# Side-chain substitutions in a minibinder for a bacterial L,D-transpeptidase

The target was a bacterial L,D-transpeptidase.

Target sequence: MDYETQEPQGTIVVDARHRFLYHVGGKGKATRYGTSVGKAGKTWSGEAVIGRMAKWPVWVPTPEHLAEIPNLAKHIHGMPGGPSNPMGARALYLYQGDVDTVYRIHGTHDIKLIGRTATAGCFGLLNIDVIHLYDQVEIGTRVVVLPP

Starting binder sequence: SDDDEEEEENEKFINKVMMEFEDELFRAIYAYDAKKVKELVEVFKVLFKLFKPYPVGQMRFKNLKGLLLYAIEKIVPDNPEVVSLLKEIIDLIN

The predicted pose of the binder on its target:
């Protein structure tokens, strides 16, 4: 689609306010994906790079998740990838230098979350969409999260 | 019990197989690769028969149906051959 930006080709631009994610293709074009935005994703903007990538990622519950759902304690060292894993089919881990920001672009199994505010996660795409994005990016890919 | 252990092993196997299948199918859809999608429809017919009796299989099929309806509307609406093939999967799930 048409997308005017100053960001170089290959950059991911996250528009959390409008719940879209763009992969800049050059010549005023980008691929647009619908996204969900979790509570963490509402409070952050800035620049990062993809520092780690994973297919069917392991998910480590936060202390907040463990307090609310004690049964997750069996996954304290990580939940394997699968349909109950909130990270879905892929995860792109955002870094600033060598520092893991803890922000993720990831998949989801729940089509109802796209275009809405989610209760968990950072920036979620449908699994079919995140699989496509994942194949188009690499470690070091620039990510810009626009101000809310 | 032994029933709980067998169900957990079936769930793990079904999830692994369906995850691999979905990876291939979703790549083929985005590539507009009708030949590969057609091959995967035949694979799905086998997986559907095998996994339909299990609750985890039924849940995987329900999730897949939603993503295929999304693909028909948003990803490949202008490709009748791929749309027809995805509808074959949806019809089986229905």
């Amino acid at each position: 689609m048409d997308y005017e930006t100053q960001e170089p080709q290959g950059t991911i631009v996250v528009d959390a306010r409008h719940r879209f994610l763009y992969h800049v293709g050059g010549k005023g074009k980008a691929t647009r994906y619908g996204t969900s935005v979790g509570k963490a994703g509402k409070t952050w903007s800035g620049e990062a790079v993809i520092g780690r990538m994973a297919k069917w990622p392991v998910w480590v519950p936060t202390p907040e998740h463990l307090a609310e759902i004690p049964n997750l304690a069996k996954h304290i060292h990580g939940m394997p990838g699968g349909p109950s894993n909130p990270m879905g089919a892929r995860a792109l881990y955002l870094y600033q230098g060598d520092v893991d920001t803890v922000y993720r672009i990831h998949g989801t199994h729940d089509i109802k979350l796209i275009g809405r505010t989610a209760t968990a996660g950072c920036f979620g795409l449908l699994n079919i969409d995140v699989i496509h994005l994942y194949d188009q990016v690499e470690i070091g890919t620039r990510v810009v999260v626009l101000p809310p | 019990s032994d029933d709980d252990e067998e169900e957990e092993e079936n769930e793990k196997f079904i999830n692994k197989v369906m995850m691999e299948f979905e990876d291939e199918l979703f790549r083929a859809i985005y590539a507009y690769d009708a030949k590969k999608v057609k091959e995967l429809v035949e694979v799905f017919k086998v997986l559907f028969k095998l996994f339909k009796p299990y609750p985890v299989g039924q849940m995987r099929f329900k999730n897949l149906k939603g993503l295929l309806l999304y693909a028909i509307e948003k990803i490949v609406p202008d490709n009748p051959e791929v749309v027809s093939l995805l509808k074959e999967i949806i019809d089986l799930i229905n």

All structures and binding effects described here were predicted by a model, and none was measured in an experiment.

1. The D23L form of the binder was predicted to grip the target far less tightly than the starting design, which remained the baseline. D23, on binder helix 1, had made a hydrogen bond to target W56 and a salt bridge with target R90. Leucine is similar in size but can make neither interaction, which probably explains why the model could no longer place the binder reliably.

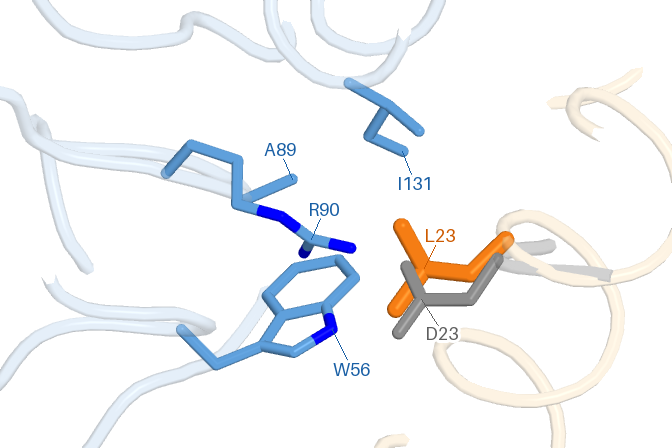
D23L laid onto the baseline pose, with the old side chain in gray, the new one in orange, and target W56, A89, R90 and I131 in blue. Only one of the repeated predictions is pictured each time, with dashes for its possible hydrogen bonds; the text follows the consensus of the predictions, so the two can differ.

2. With Y30T in place, the candidate was predicted to fall far behind the baseline as a binder. The helix 1 tyrosine had rested against target I128, D129 and H132 and hydrogen-bonded to D129. Threonine also has a hydroxyl, but presumably lacked both the reach and the broad ring surface, and no dependable binding mode emerged.

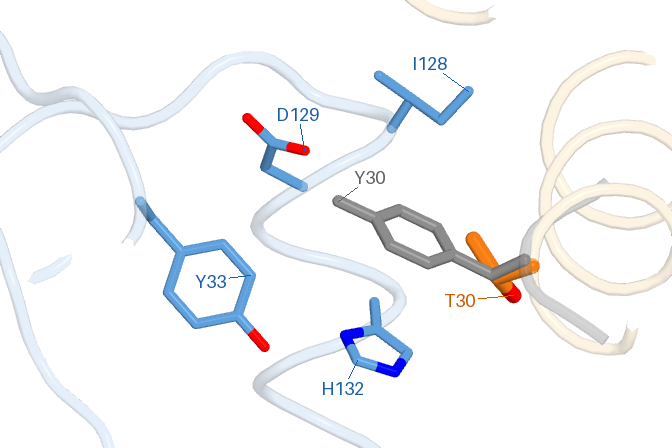
Y30T laid onto the baseline pose beside target Y33, I128, D129 and H132.

3. According to the structural model, I29S greatly decreased binding. Binder I29, on helix 1, had made a hydrophobic contact with target I128. A small, polar serine would cover that side chain poorly, a plausible reason why the binder's position became uncertain.

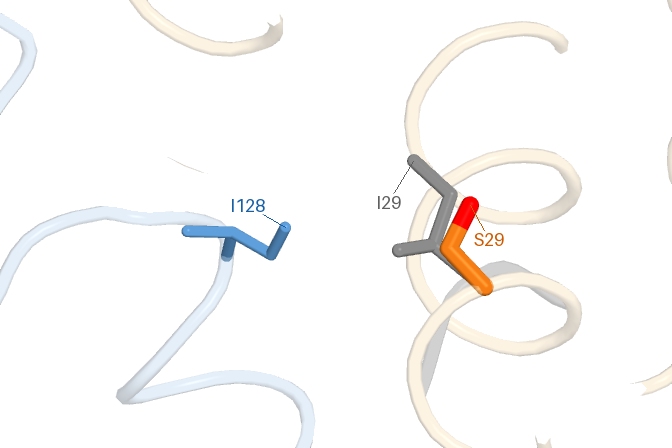
I29S shown with target I128.

4. The R27E candidate, set against the baseline, was a much weaker predicted binder and had no well-defined placement. R27, on binder helix 1, had formed a salt bridge with target D135 while lying close to the positive charges of target K55 and R90. Glutamate might have suited those two neighbors, but losing the bridge and facing D135 with a like charge apparently mattered more.

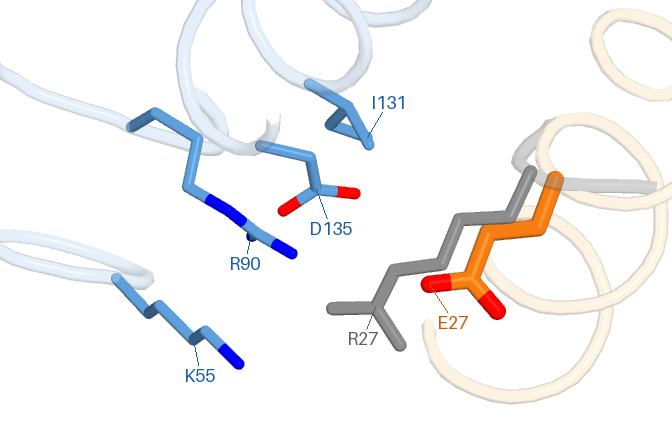
R27E among target K55, R90, I131 and D135.

5. Per the model, binding after A71M moved sharply downward from the baseline. A71, on binder helix 3, had only grazed target I128. A longer hydrophobic side chain can enlarge such a contact if there is room, but here the complex became ill-defined, suggesting that methionine crowded the interface or the binder's own helices.

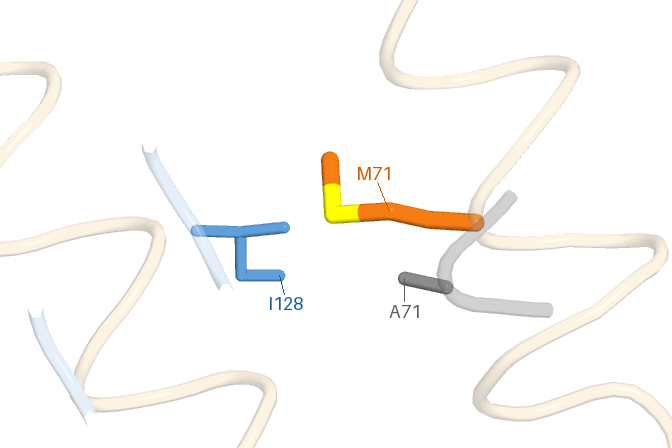
A71M next to target I128.

6. The F26V form was predicted to hold the target much less tightly. From binder helix 1, the phenylalanine ring had spread across target N127, I128 and I131. Valine is hydrophobic too, but it is shorter and less suited to a helix. It probably could not span that patch, and the model found no convincing way to seat the binder.

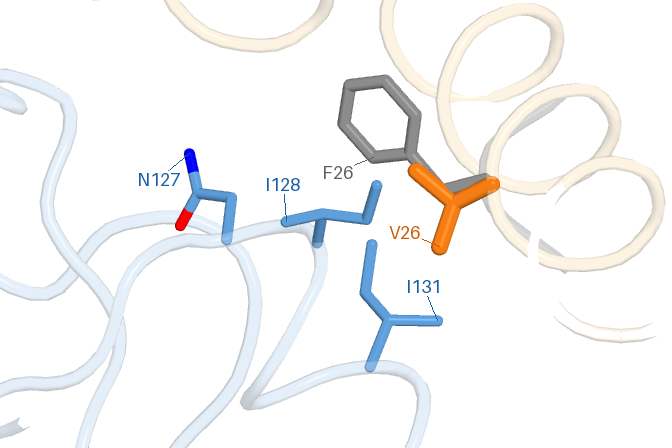
F26V with target N127, I128 and I131.

7. R27D left the baseline by far the better predicted binder. Like glutamate, aspartate gave up the salt bridge to target D135 and left the binding mode unresolved. With acids of both lengths faring badly, the likelier problem was the loss of the long, positive side chain.

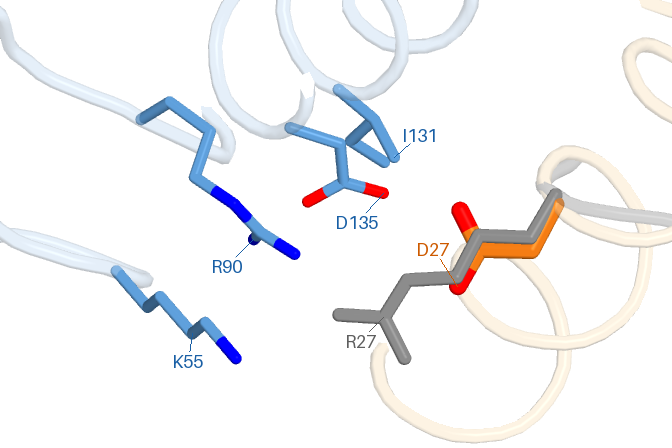
R27D overlaid on the baseline pose with target K55, R90, I131 and D135.

8. In the structural model, D23W reduced binding severely, and the binder had no trustworthy orientation. An indole might in principle stack on target W56, but it could not replace the carboxylate that linked W56 and R90. Together with the leucine result, this suggested that hydrophobic surface was a poor exchange for those polar bonds.

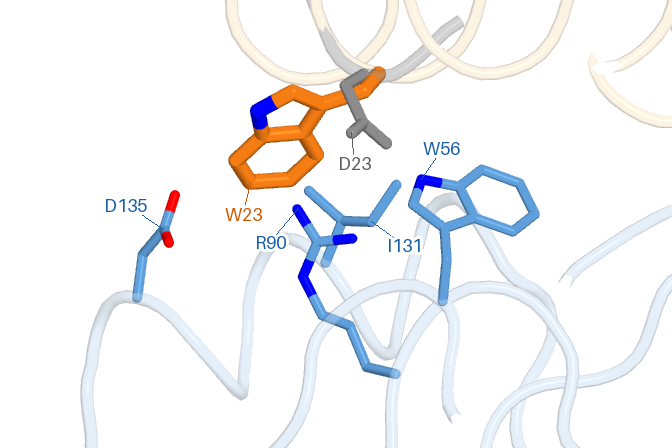
D23W overlaid on the baseline pose with target W56, R90, I131 and D135.

9. The A71D candidate was computed to be a far weaker binder than the baseline, with its position on the target in doubt. Aspartate would put a charge beside the hydrophobic target I128, which alanine had just brushed. Since uncharged methionine had also fared badly, limited space was the simplest explanation covering both.

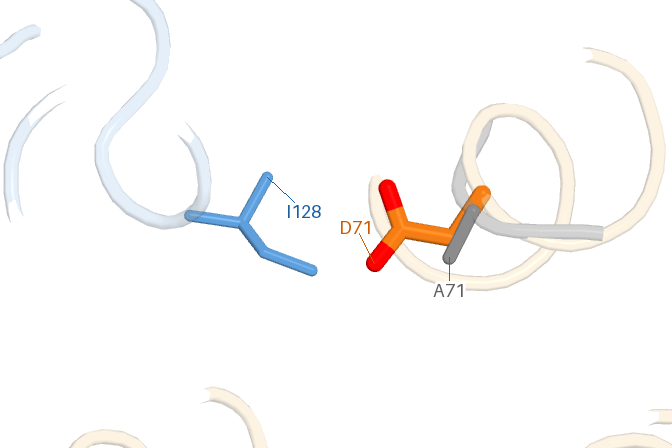
A71D laid onto the baseline pose near target I128.

10. Modelled binding after R60K moved upward, and this candidate became the baseline. Both arginine and lysine at this helix 3 position lay against target P83. Elsewhere, binder Y30 stopped packing against target D129 but kept its hydrogen bond to it. These contacts did not explain the gain.

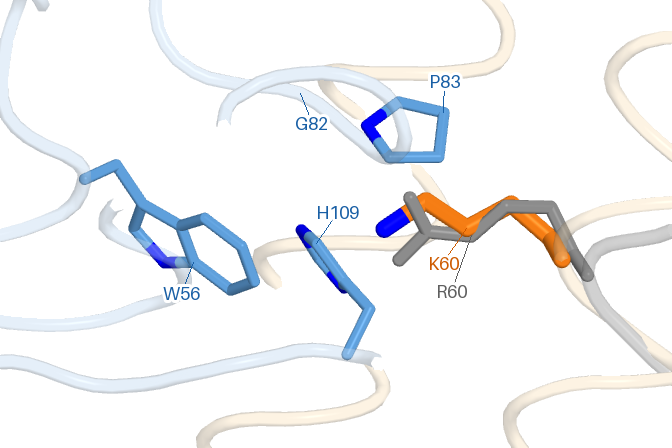
R60K with target W56, G82, P83 and H109.

11. The Y30F form was predicted to grip far less tightly than the new baseline, and could not be placed with any certainty. Phenylalanine retained the ring that had met target I128 and H132, lacking only the hydroxyl that bonded to target D129. This pointed to that hydrogen bond more directly than the threonine substitution had.

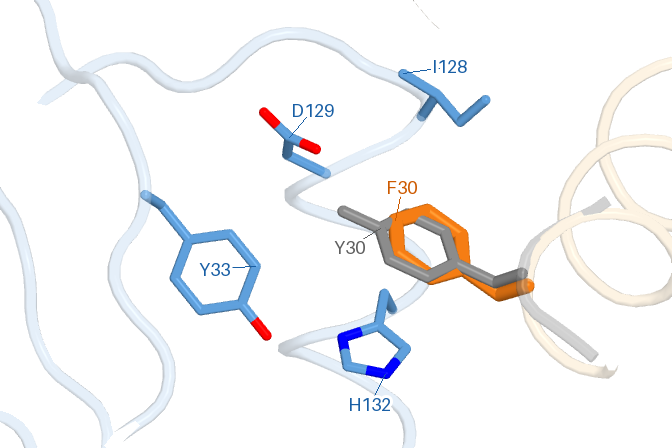
Y30F beside target Y33, I128, D129 and H132.

12. With I29F, the candidate was far outperformed by the baseline in predicted binding, and no clear binding mode remained. The position stayed hydrophobic, but a large, flat ring may not have fitted where isoleucine met target I128. Taken with the serine result, this implied a need for the appropriate size and shape as well as a nonpolar surface.

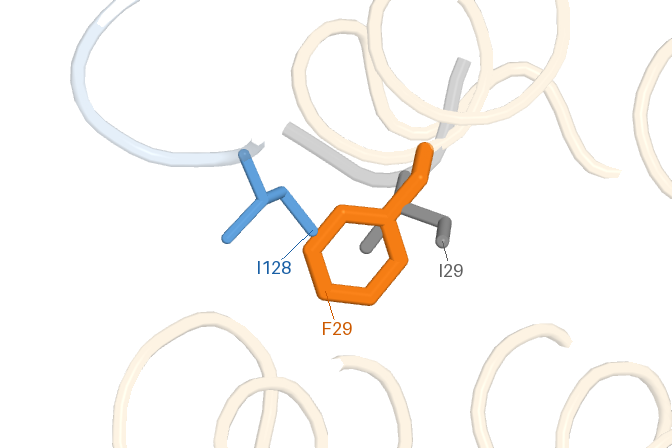
I29F shown with target I128.

13. According to the model, L67N increased binding, and it joined R60K in the baseline. Leucine, on binder helix 3, had contacted target I111 and L126. Asparagine let go of I111, kept L126, and both touched target I128 and hydrogen-bonded to its backbone. Contacts also appeared between binder E22 and target W56, binder V56 and target P83, and binder N63 and target H109. The amide probably helped by satisfying a main-chain polar group within an otherwise hydrophobic patch.

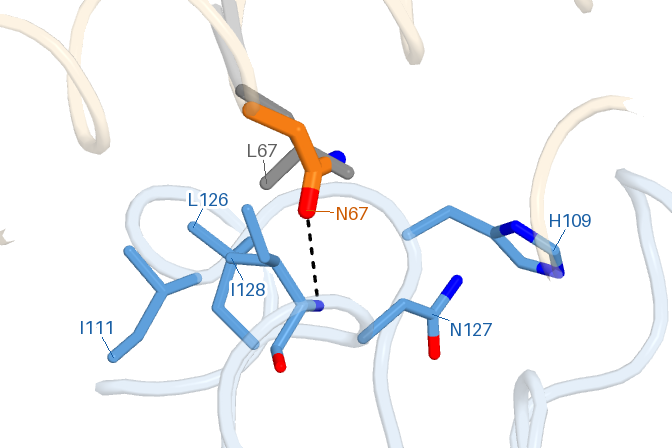
L67N among target H109, I111, L126, N127 and I128.

14. The N63Q candidate, set against that baseline, was a stronger predicted binder and was carried forward. Asparagine at this helix 3 position had simply leaned on target H109. Glutamine lay against both target P83 and H109, with hydrogen bonds to the histidine and the proline's backbone. The extra methylene seemed to bring the same amide within reach of both partners.

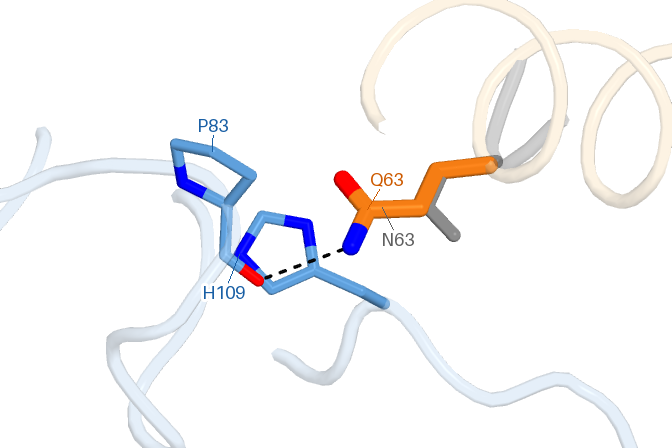
N63Q with target P83 and H109.

15. Per the model, binding after M19Q dropped steeply, and the binder's placement became unreliable. M19, on binder helix 1, had rested on target W56. Glutamine is about as long, but its polar amide was probably a poor substitute for a thioether, which sits well against aromatic rings.

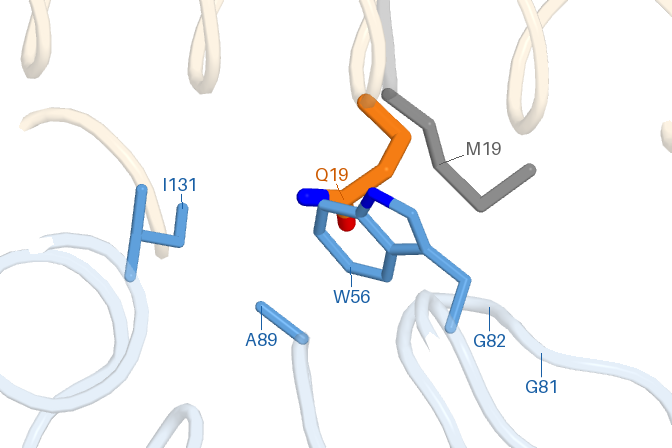
M19Q laid onto the baseline pose with target W56, G81, G82, A89 and I131.

16. The Q63D form was predicted to hold the target less tightly. Aspartate only skimmed target P83 and H109 and made neither of glutamine's hydrogen bonds, again suggesting that reach mattered, although the charge had changed too. Binder N15 also exchanged a hydrogen bond to the backbone of target G81 for a contact with P83, and binder E22 came away from target W56.

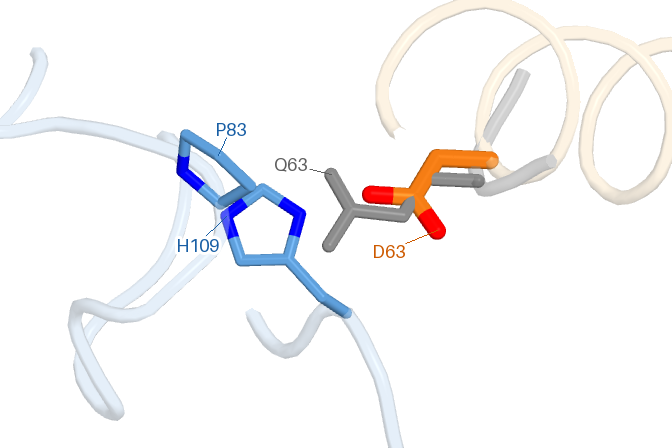
Q63D with target P83 and H109.

17. M19I left the baseline much the better binder in the prediction. Isoleucine made no persistent contact with the target, so the methionine's contact with target W56 was gone, as was that of binder E22. Alongside the glutamine result, this suggested that the position needed length and flexibility combined with nonpolar character.

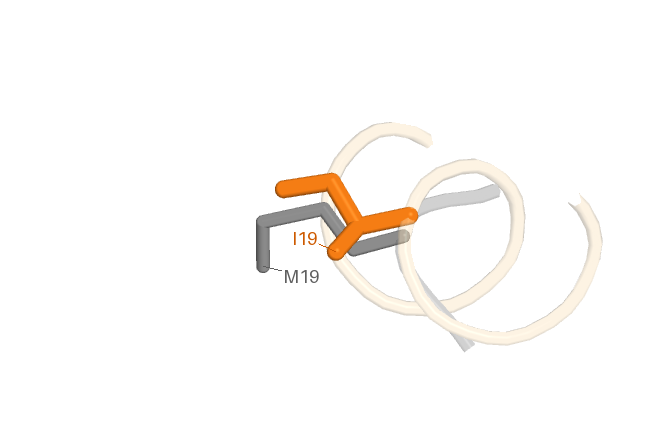
M19I with the baseline binder laid onto the candidate's pose, where no target residue was near enough to draw.

18. According to the structural model, Y70F greatly decreased binding. The helix 3 tyrosine had covered target I111, L126, I128 and D129 and hydrogen-bonded to D129. The candidate adopted a different pose, with phenylalanine against target P83, S84 and H109. As at binder position 30, the hydroxyl's bond to D129 probably helped fix the binder's orientation.

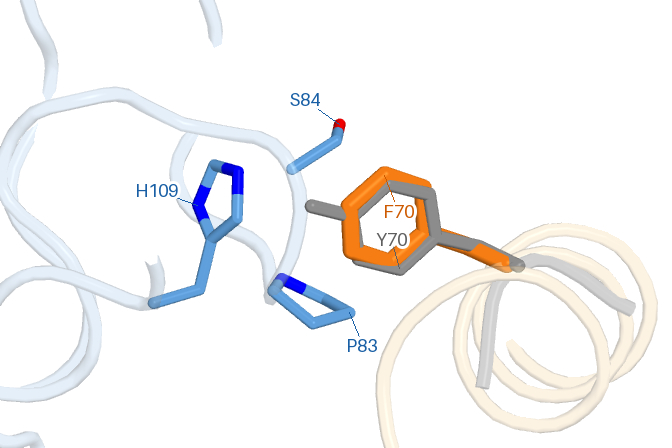
Y70F with the baseline binder laid onto the candidate's pose, showing target P83, S84 and H109.

The best design overall was candidate 14, carrying R60K+L67N+N63Q. It was predicted to bind far better than the starting design, and its interface was modelled with confidence.

Final binder sequence: SDDDEEEEENEKFINKVMMEFEDELFRAIYAYDAKKVKELVEVFKVLFKLFKPYPVGQMKFKQLKGNLLYAIEKIVPDNPEVVSLLKEIIDLIN

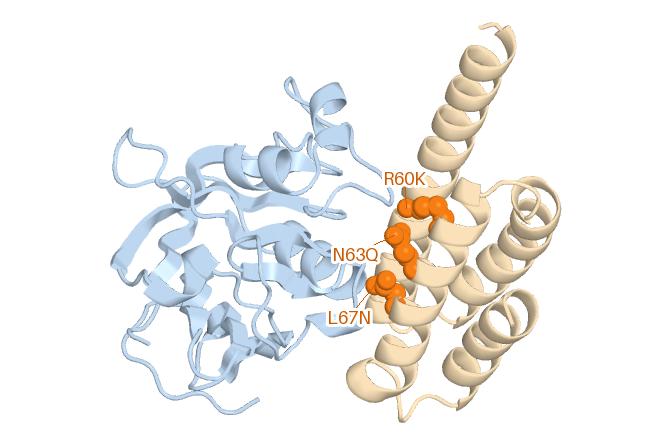
The whole final complex, with the target in pale blue, the binder in pale orange, and the side chains of R60K+L67N+N63Q as orange spheres.

The predictions favored a binder that covered the hydrophobic patch around target I128 and made well-placed polar bonds in and around it. Binder F26, I29, Y30, N67, Y70 and I75 all met I128. The preferred side chains were a broad ring at 26, isoleucine at 29, and tyrosines at 30 and 70, whose hydroxyls reached target D129. Elsewhere on helix 1, the model favored methionine at 19 against target W56, aspartate at 23 for target W56 and R90, and arginine at 27 for target D135.

On helix 3, predicted binding benefited from amides able to reach the target's backbone: asparagine at 67 for I128, and the longer glutamine at 63 for P83, with a further bond to H109. Lysine was preferred to arginine at binder position 60, for no evident structural reason. The predictions argued against removing either tyrosine hydroxyl, placing an acid at 27 or 63, making 23 hydrophobic, or enlarging A71. Even exchanges between hydrophobic residues at binder positions 19, 26 and 29 were costly in the model, suggesting that this surface called for a close match in shape as well as chemistry.